# Designing a minibinder for a Mortierellaceae peptidylprolyl isomerase

A tryptophan sits among aromatic and aliphatic side chains in the binding site of this target, a peptidylprolyl isomerase from Mortierellaceae. The binder is a helical miniprotein of 68 residues. Every structure and outcome here is a computed prediction, with no affinity measurement behind it.

Target sequence: MTDVTIPDDYLPIVGCKLWKKILREGSGESPIKKSNVNVHYVGTLFNNGDKFDSSRDRGSPFNFKLGIGQVIKGWDEGVKTMKVGELAELVCAPDYAYGEGGSPPKIPGNSTLKFEVELLGFQEPADNPTAKLALAKKKKDQGNAYFKAGENGPAAQAYKDGADALKDLDGATEEQLEEAGPLKVALLANLAAAYLKLNENGLAAEACLQALNSQPHHVKVTYRLAQAYLGMGEFDDAKKTAQRGLDIAPGDTTFTSLLSVISSKQAAFKKKEKAAYSKMFS

Starting binder: SNRPLNYPDFYRAKMSVARAERAEDGETVREIIADLRGVAARHPGTPEIQALARAVEPQLKRILARFE

The predicted pose of the binder on its target:
Amino acid sequence: MTDVTIPDDYLPIVGCKLWKKILREGSGESPIKKSNVNVHYVGTLFNNGDKFDSSRDRGSPFNFKLGIGQVIKGWDEGVKTMKVGELAELVCAPDYAYGEGGSPPKIPGNSTLKFEVELLGFQEPADNPTAKLALAKKKKDQGNAYFKAGENGPAAQAYKDGADALKDLDGATEEQLEEAGPLKVALLANLAAAYLKLNENGLAAEACLQALNSQPHHVKVTYRLAQAYLGMGEFDDAKKTAQRGLDIAPGDTTFTSLLSVISSKQAAFKKKEKAAYSKMFS
Amino acid sequence: SNRPLNYPDFYRAKMSVARAERAEDGETVREIIADLRGVAARHPGTPEIQALARAVEPQLKRILARFE
Repeated sequence: MTDVTIPDDYLPIVGCKLWKKILREGSGESPIKKSNVNVHYVGTLFNNGDKFDSSRDRGSPFNFKLGIGQVIKGWDEGVKTMKVGELAELVCAPDYAYGEGGSPPKIPGNSTLKFEVELLGFQEPADNPTAKLALAKKKKDQGNAYFKAGENGPAAQAYKDGADALKDLDGATEEQLEEAGPLKVALLANLAAAYLKLNENGLAAEACLQALNSQPHHVKVTYRLAQAYLGMGEFDDAKKTAQRGLDIAPGDTTFTSLLSVISSKQAAFKKKEKAAYSKMFS
Repeated sequence: SNRPLNYPDFYRAKMSVARAERAEDGETVREIIADLRGVAARHPGTPEIQALARAVEPQLKRILARFE
């Protein structure tokens, strides 16, 4: 059982690891991962109130990059909930602080710590989720323009850049993630189409597989994956993929037509192979 | 000593090797080295931080070398 009782006016942030009590409200948004944040803090041992550190005593704020392990877990998880101008107490269990070893000379092993933290300000990273979404939309529009002009190389590059911008959306809101998911799949689907036009069947298959990680039942992407496998001469994989498309969309005649094309091309390949062997042994 | 230890900067320096061991590219390791040097520069009068930075930086350079 724990040796420490946390008062009821503290709100648990992370289970039995991190608690918060707001002393003065701030305003605006909270910092996202990789923001450069400035704080003032006073650190005390929770059990006896002994102060071990204070930026206020030094007369200068403390600066760090949020969410990347520059500071203890209690700060990475606690400060991301704060707003500029907020003053809060963060109570950190040992494994969200300095652990079994503590931090000599003033922090014993297995110490629960209290920090009075003031968020003075922060600056978001330049590659924040809003910027990444805007870039992805711009690249989709650019890719579409190139694709309509028949410029399949530039189209593929634009679609790829757009999809790459959406690979890491740390700090995104739920609304932004809901927007980003379909946008990324659209970019990858378009990328696959451009690669198929370029006869880059391996790259088309890669783009399709990435899209299917997010939307495993996407009918159009499944079709393009089967086309890519067929273009590589991977007849068994092409058939399996086209059959999965028909399982997802049973009334879709494009998959039954594709299965017929795959079978025909496989038969033609076998006939050509047999003819080549006959010439070698003459 | 009468001076409070800057525990967050000490933690930053102490944990820099663990962070670098998990890095996926050399650019991240270079950023960690720059961060460590910043900690040392902020604390010229703190022998514990200076000694820690001197001990840790060669380890970070060896990790960086794995990407080059």

The binder meets the site mainly through its first helix. Each mutant is made from the incumbent, the best design so far, and compared with it. Mutations always refer to the binder.

## 1. R3E/H43N

What happens when R3E/H43N replaces two loop residues that have no lasting contact with the target?

The mutant ranks far higher and becomes the incumbent. Neither new residue settles against the target, and the backbone of binder Y7 loses its hydrogen bond to target Y98. The contacts do not explain the gain, and neither mutation can take the credit alone.

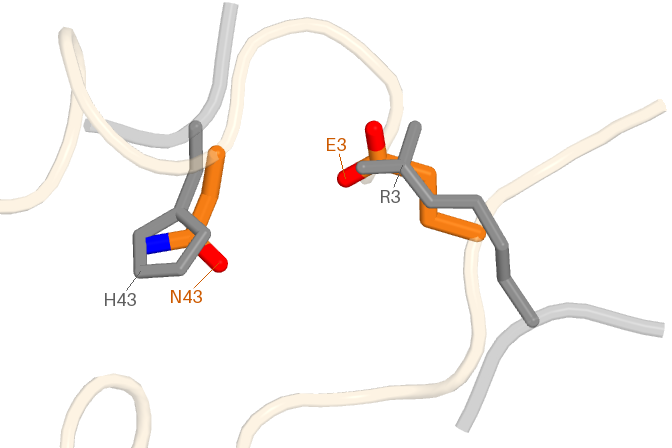
R3E/H43N, with no target residue near enough to draw; close-ups show old side chains in gray, new ones in orange and target residues in blue. Dashes in these pictures mark polar contacts in a single prediction; the text goes by what most predictions agree on, which may be fewer bonds.

## 2. N6G/D9I

Binder N6, in a loop, rests against target R58, while binder D9, in helix 1, grazes target F62. How does N6G/D9I fare?

The modelled interface deteriorates sharply, and the incumbent stays. The mutant cannot be placed reliably, so its contacts are unknown. Glycine may loosen the approach to the helix, or isoleucine may be a poor substitute for an acidic residue near the helix's start.

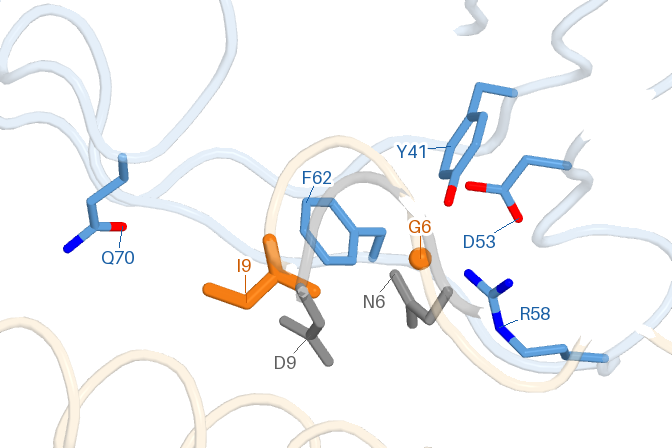
N6G/D9I with target Y41, D53, R58, F62 and Q70.

## 3. M15Q

Binder M15 lies in helix 1 without a persistent target contact. What does M15Q do?

It is expected to enhance affinity and is carried forward. The new glutamine lightly touches target G69. A polar amide may suit the edge of this target loop better than methionine does, though so faint a contact is only a partial explanation.

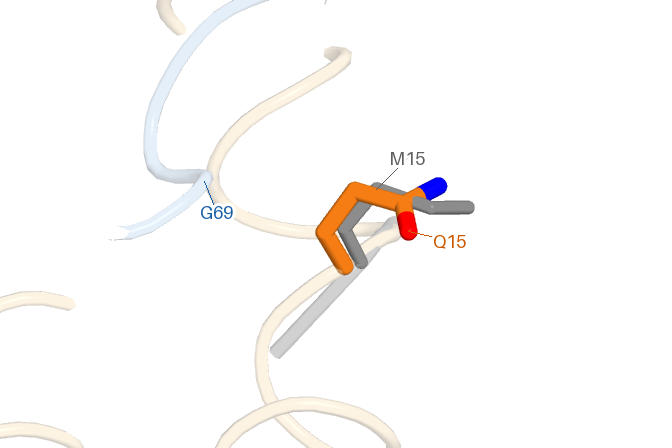
M15Q with target G69.

## 4. D9F/D35S

Binder D9 brushes target F62, and binder D35, in helix 2, brushes target Q70. What follows from D9F/D35S?

The modelled interaction gets much weaker, and the pair is dropped. F9 lies against target F62 and S35 hydrogen-bonds to target Q70, but the binder shifts. Its N6 trades target R58 for F62, its P8 trades target F62 for V71, and its Y7 loses a hydrogen bond to target K106 while regaining the one to Y98. The rearrangement may cost more than the new contacts return.

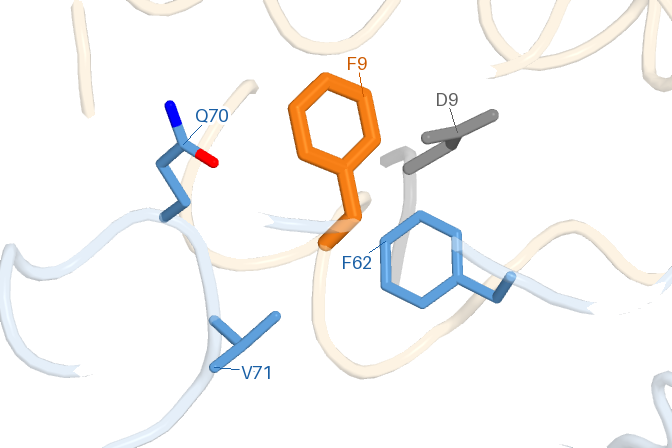
D9F with target F62, Q70 and V71.

## 5. K14R

From helix 1, binder K14 hydrogen-bonds to target S103. How does K14R compare?

Predicted affinity is essentially unchanged, so lysine stays. Arginine bonds to the same serine, suggesting that either long, positively charged donor serves here.

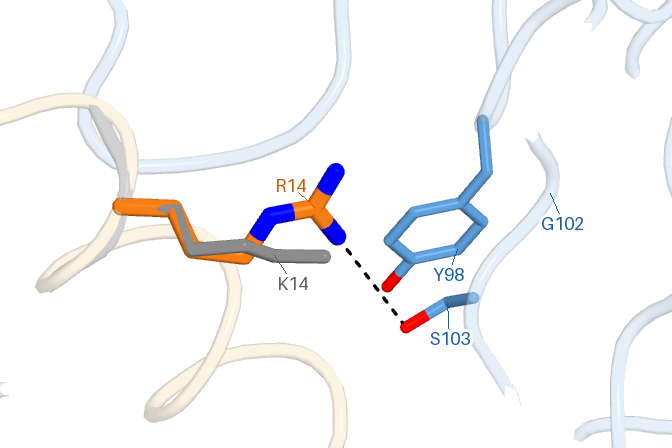
K14R with target Y98, G102 and S103.

## 6. P8M/N43Y

Binder P8, in helix 1, nestles against target Y41, F62 and W75, while the binder's loop residue N43 has no regular target partner. What comes of P8M/N43Y?

This mutant ranks far lower and is set aside. M8 leaves target Y41, keeps F62 and W75, and reaches V71, I72 and F115. Binder N6 gains a hydrogen bond to target Y41, and binder Y7 adds contacts with target Y98 and K106. Y43 makes no lasting contact. These changes do not explain the loss, which could come from either mutation or their combination.

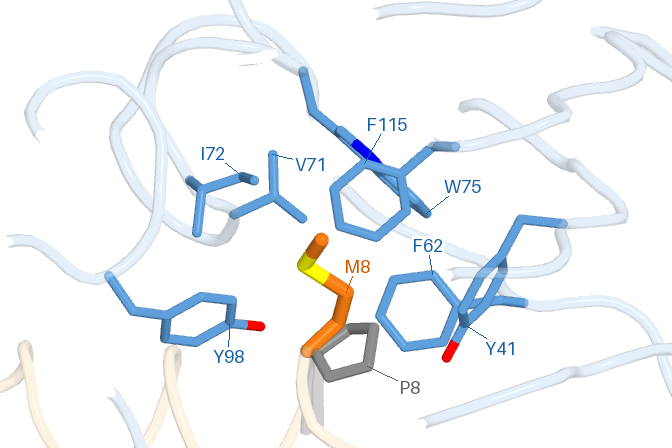
P8M with target Y41, F62, V71, I72, W75 and F115.

## 7. F10N/R12H

In helix 1, binder F10 skims target S103 and P104. Binder R12 lies against target F64 and Q70, hydrogen-bonding to Q70 and the backbone of N63. Where does F10N/R12H rank?

It ranks about level with the incumbent, which stays. N10 still skims target S103, while H12 keeps only the packing against target Q70. Hydrogen bonds appear from binder D35 to target Q70 and from the binder's Y7 backbone to target Y98. These may compensate, or arginine's bonds may simply contribute little.

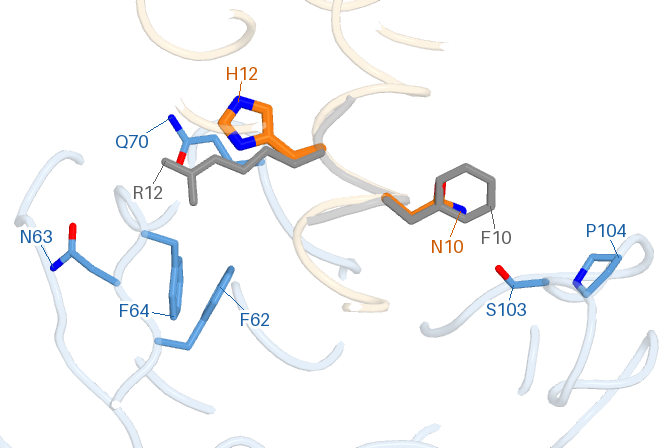
F10N/R12H with target N63, F64, Q70, S103 and P104.

## 8. Y7V

Binder Y7, in helix 1, fits against target F52, D53, S103 and I107. Its backbone hydrogen-bonds to target D53, and its hydroxyl to the backbone of target K106. What is the effect of Y7V?

The mutation is expected to reduce affinity greatly and is not kept. Valine retains the backbone bond and contacts target D53 and Y98, but loses F52, S103, K106 and I107. It is probably too short to span the gap that tyrosine fills, and it has no hydroxyl to offer.

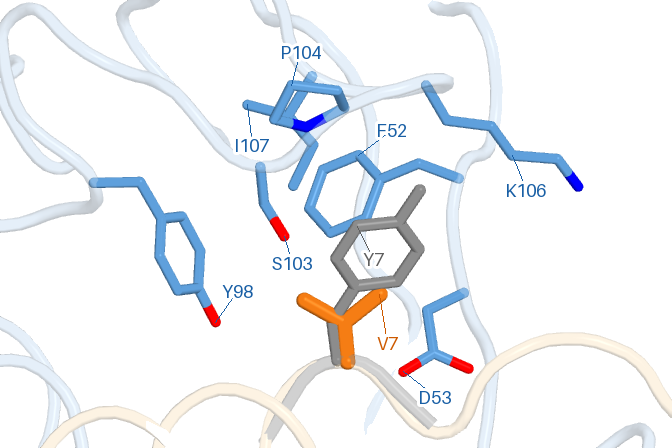
Y7V with target F52, D53, Y98, S103, K106 and I107.

## 9. F10V/E31L

Binder F10 has only glancing contact with target S103 and P104, as does binder E31, in helix 2, with target K65. What does F10V/E31L bring?

The modelled interaction gets weaker, leaving the incumbent in place. V10 just reaches target S103, L31 has no steady partner, and binder Y7 adds contacts with target Y98 and K106. Losing a negative charge near the target's lysine may matter, as may valine's low helix propensity, but the two effects cannot be separated.

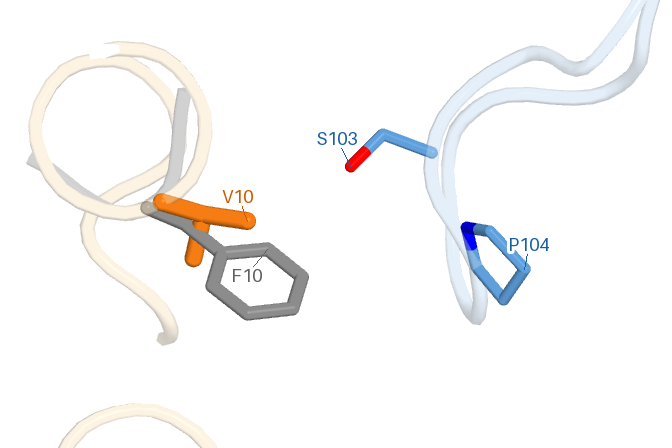
F10V with target S103 and P104.

## 10. Y7D/Q15S

Binder Y7 bridges target F52 and D53 and the target loop from S103 to I107, while binder Q15 grazes target G69. How does the design respond to Y7D/Q15S?

It ranks far lower, and both mutations are discarded. No dependable bound arrangement emerges. Replacing a large ring with a short carboxylate near target D53 plausibly removes packing and adds repulsion, although Q15S may also contribute.

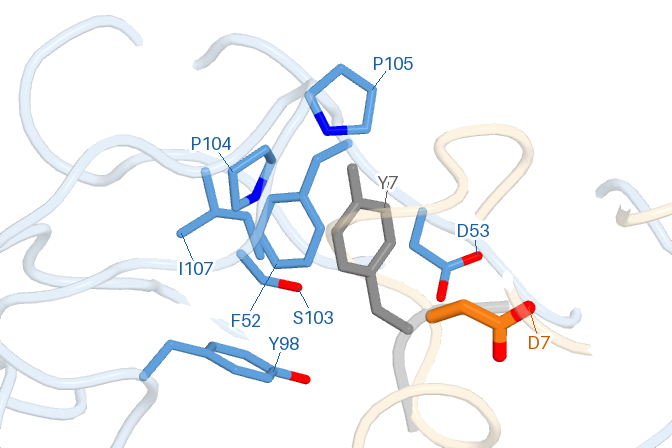
Y7D laid onto the incumbent's pose, with target F52, D53, Y98, S103 and I107.

## 11. Y7A

What happens when Y7A puts a methyl group in place of the binder side chain lying against target F52, D53, S103 and I107?

The modelled interface deteriorates badly, so tyrosine remains. Alanine touches target F52 and D53, and its backbone bonds to D53 and Y98, but the contacts with target S103, K106 and I107 vanish. As with valine, backbone bonding apparently cannot make up for failing to reach that loop.

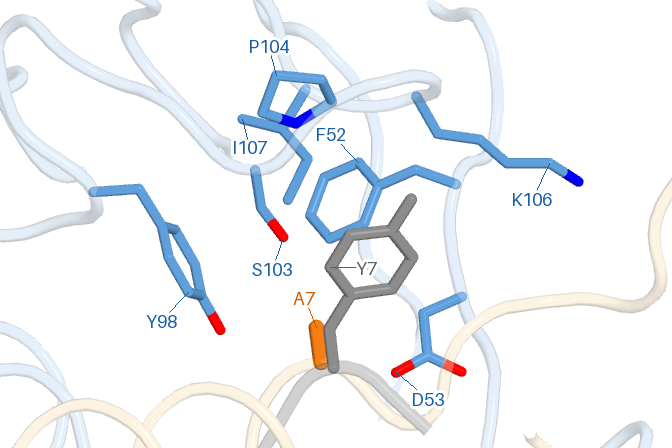
Y7A with target F52, D53, Y98, S103, K106 and I107.

## 12. P8N

The ring of binder P8 sits among target Y41, F62 and W75. How does P8N fare there?

The modelled interaction is about as strong as before, and proline is retained. Asparagine contacts target F62 and W75 and hydrogen-bonds to Y41, while binder Y7 adds contacts with target Y98 and K106. The bond to Y41 may offset the cost of placing an amide among aromatic rings.

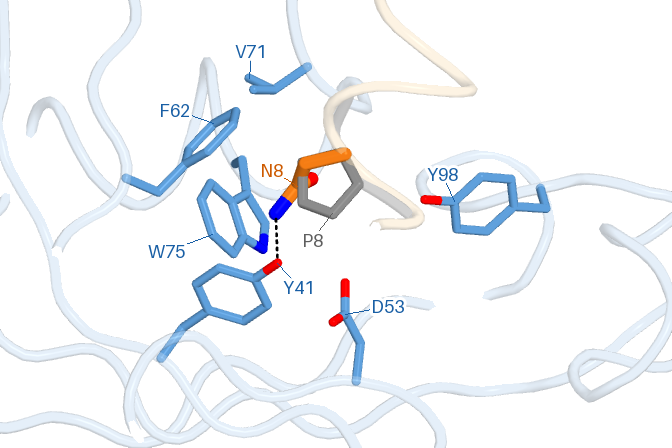
P8N with target Y41, F62 and W75.

## 13. R19N

Farther along helix 1, binder R19 hydrogen-bonds to the backbone of target I68 and leans on target G69. What does R19N change?

The ranking hardly moves, and the incumbent stands. Asparagine bonds to the backbone of target G69 instead, and binder E31 forms a salt bridge with target K65. The target loop's backbone seems able to partner polar side chains of different lengths.

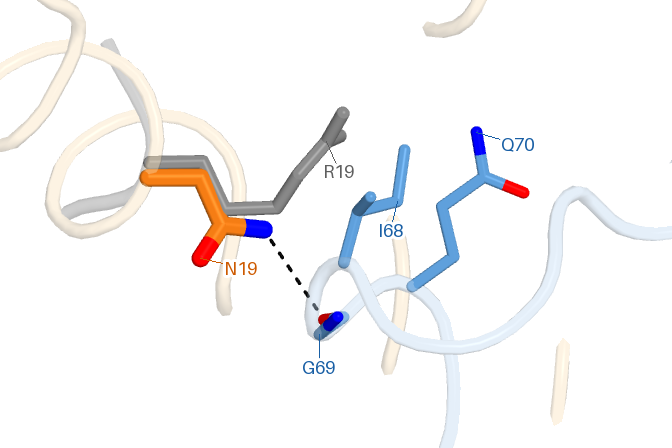
R19N with target I68, G69 and Q70.

## 14. P8M/R22E

Binder P8 contacts target Y41, F62 and W75, and binder R22, in helix 1, just reaches target I68. What is the result of P8M/R22E?

Expected affinity stays about the same, and the pair is not adopted. M8 again meets target F62, V71, I72, W75 and F115, while E22 has no lasting contact. Binder Y7 adds contacts with target Y98 and K106, and binder D35 bonds to target Q70. Methionine thus appears tolerable, which casts suspicion on N43Y in mutant 6, although neither mutation is tested alone.

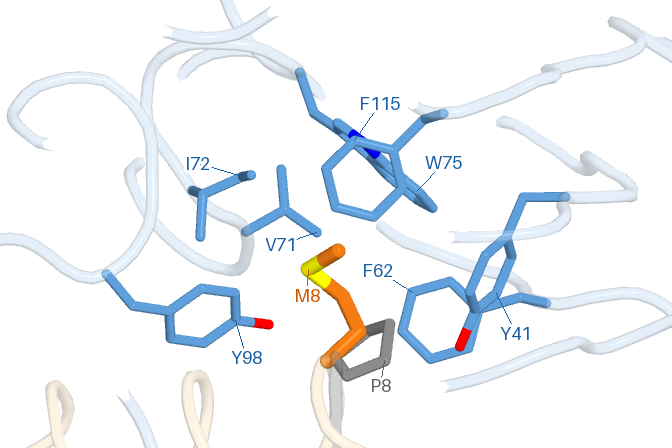
P8M with target Y41, F62, V71, I72, W75 and F115.

## What the target wants from a binder

The best design is mutant 3, carrying R3E/M15Q/H43N. It ranks far higher than the starting binder, and its interface is predicted with confidence.

Final binder: SNEPLNYPDFYRAKQSVARAERAEDGETVREIIADLRGVAARNPGTPEIQALARAVEPQLKRILARFE

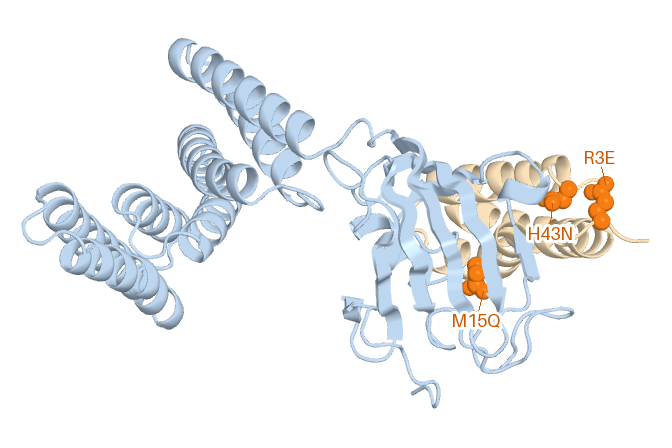
The final complex, with the target pale blue, the binder pale orange and the R3E/M15Q/H43N side chains as orange spheres.

Most clearly, the predictions favor tyrosine at binder position 7, where it reaches from target F52 and D53 to S103, K106 and I107. Position 8 needs to fit against target F62 and W75, and proline, asparagine and apparently methionine all serve. Binder Y11 lies against target Q70, V71, I72 and Y98, but is never varied, so its importance is inferred from contacts alone.

Around this core, binder positions 12, 14 and 19 supply polar contacts and appear to accept other polar side chains. The models prefer glutamine to methionine at binder position 15, and favor E3 with N43 for reasons the contacts do not reveal.

The predictions disfavor small side chains at binder position 7. With less certainty, because these mutations come in pairs, they also argue against hydrophobic residues at position 9, N6G, D35S, N43Y and F10V/E31L. Added contacts alone are a poor guide to predicted affinity here, especially when they come with a shift that disturbs the binder's Y7.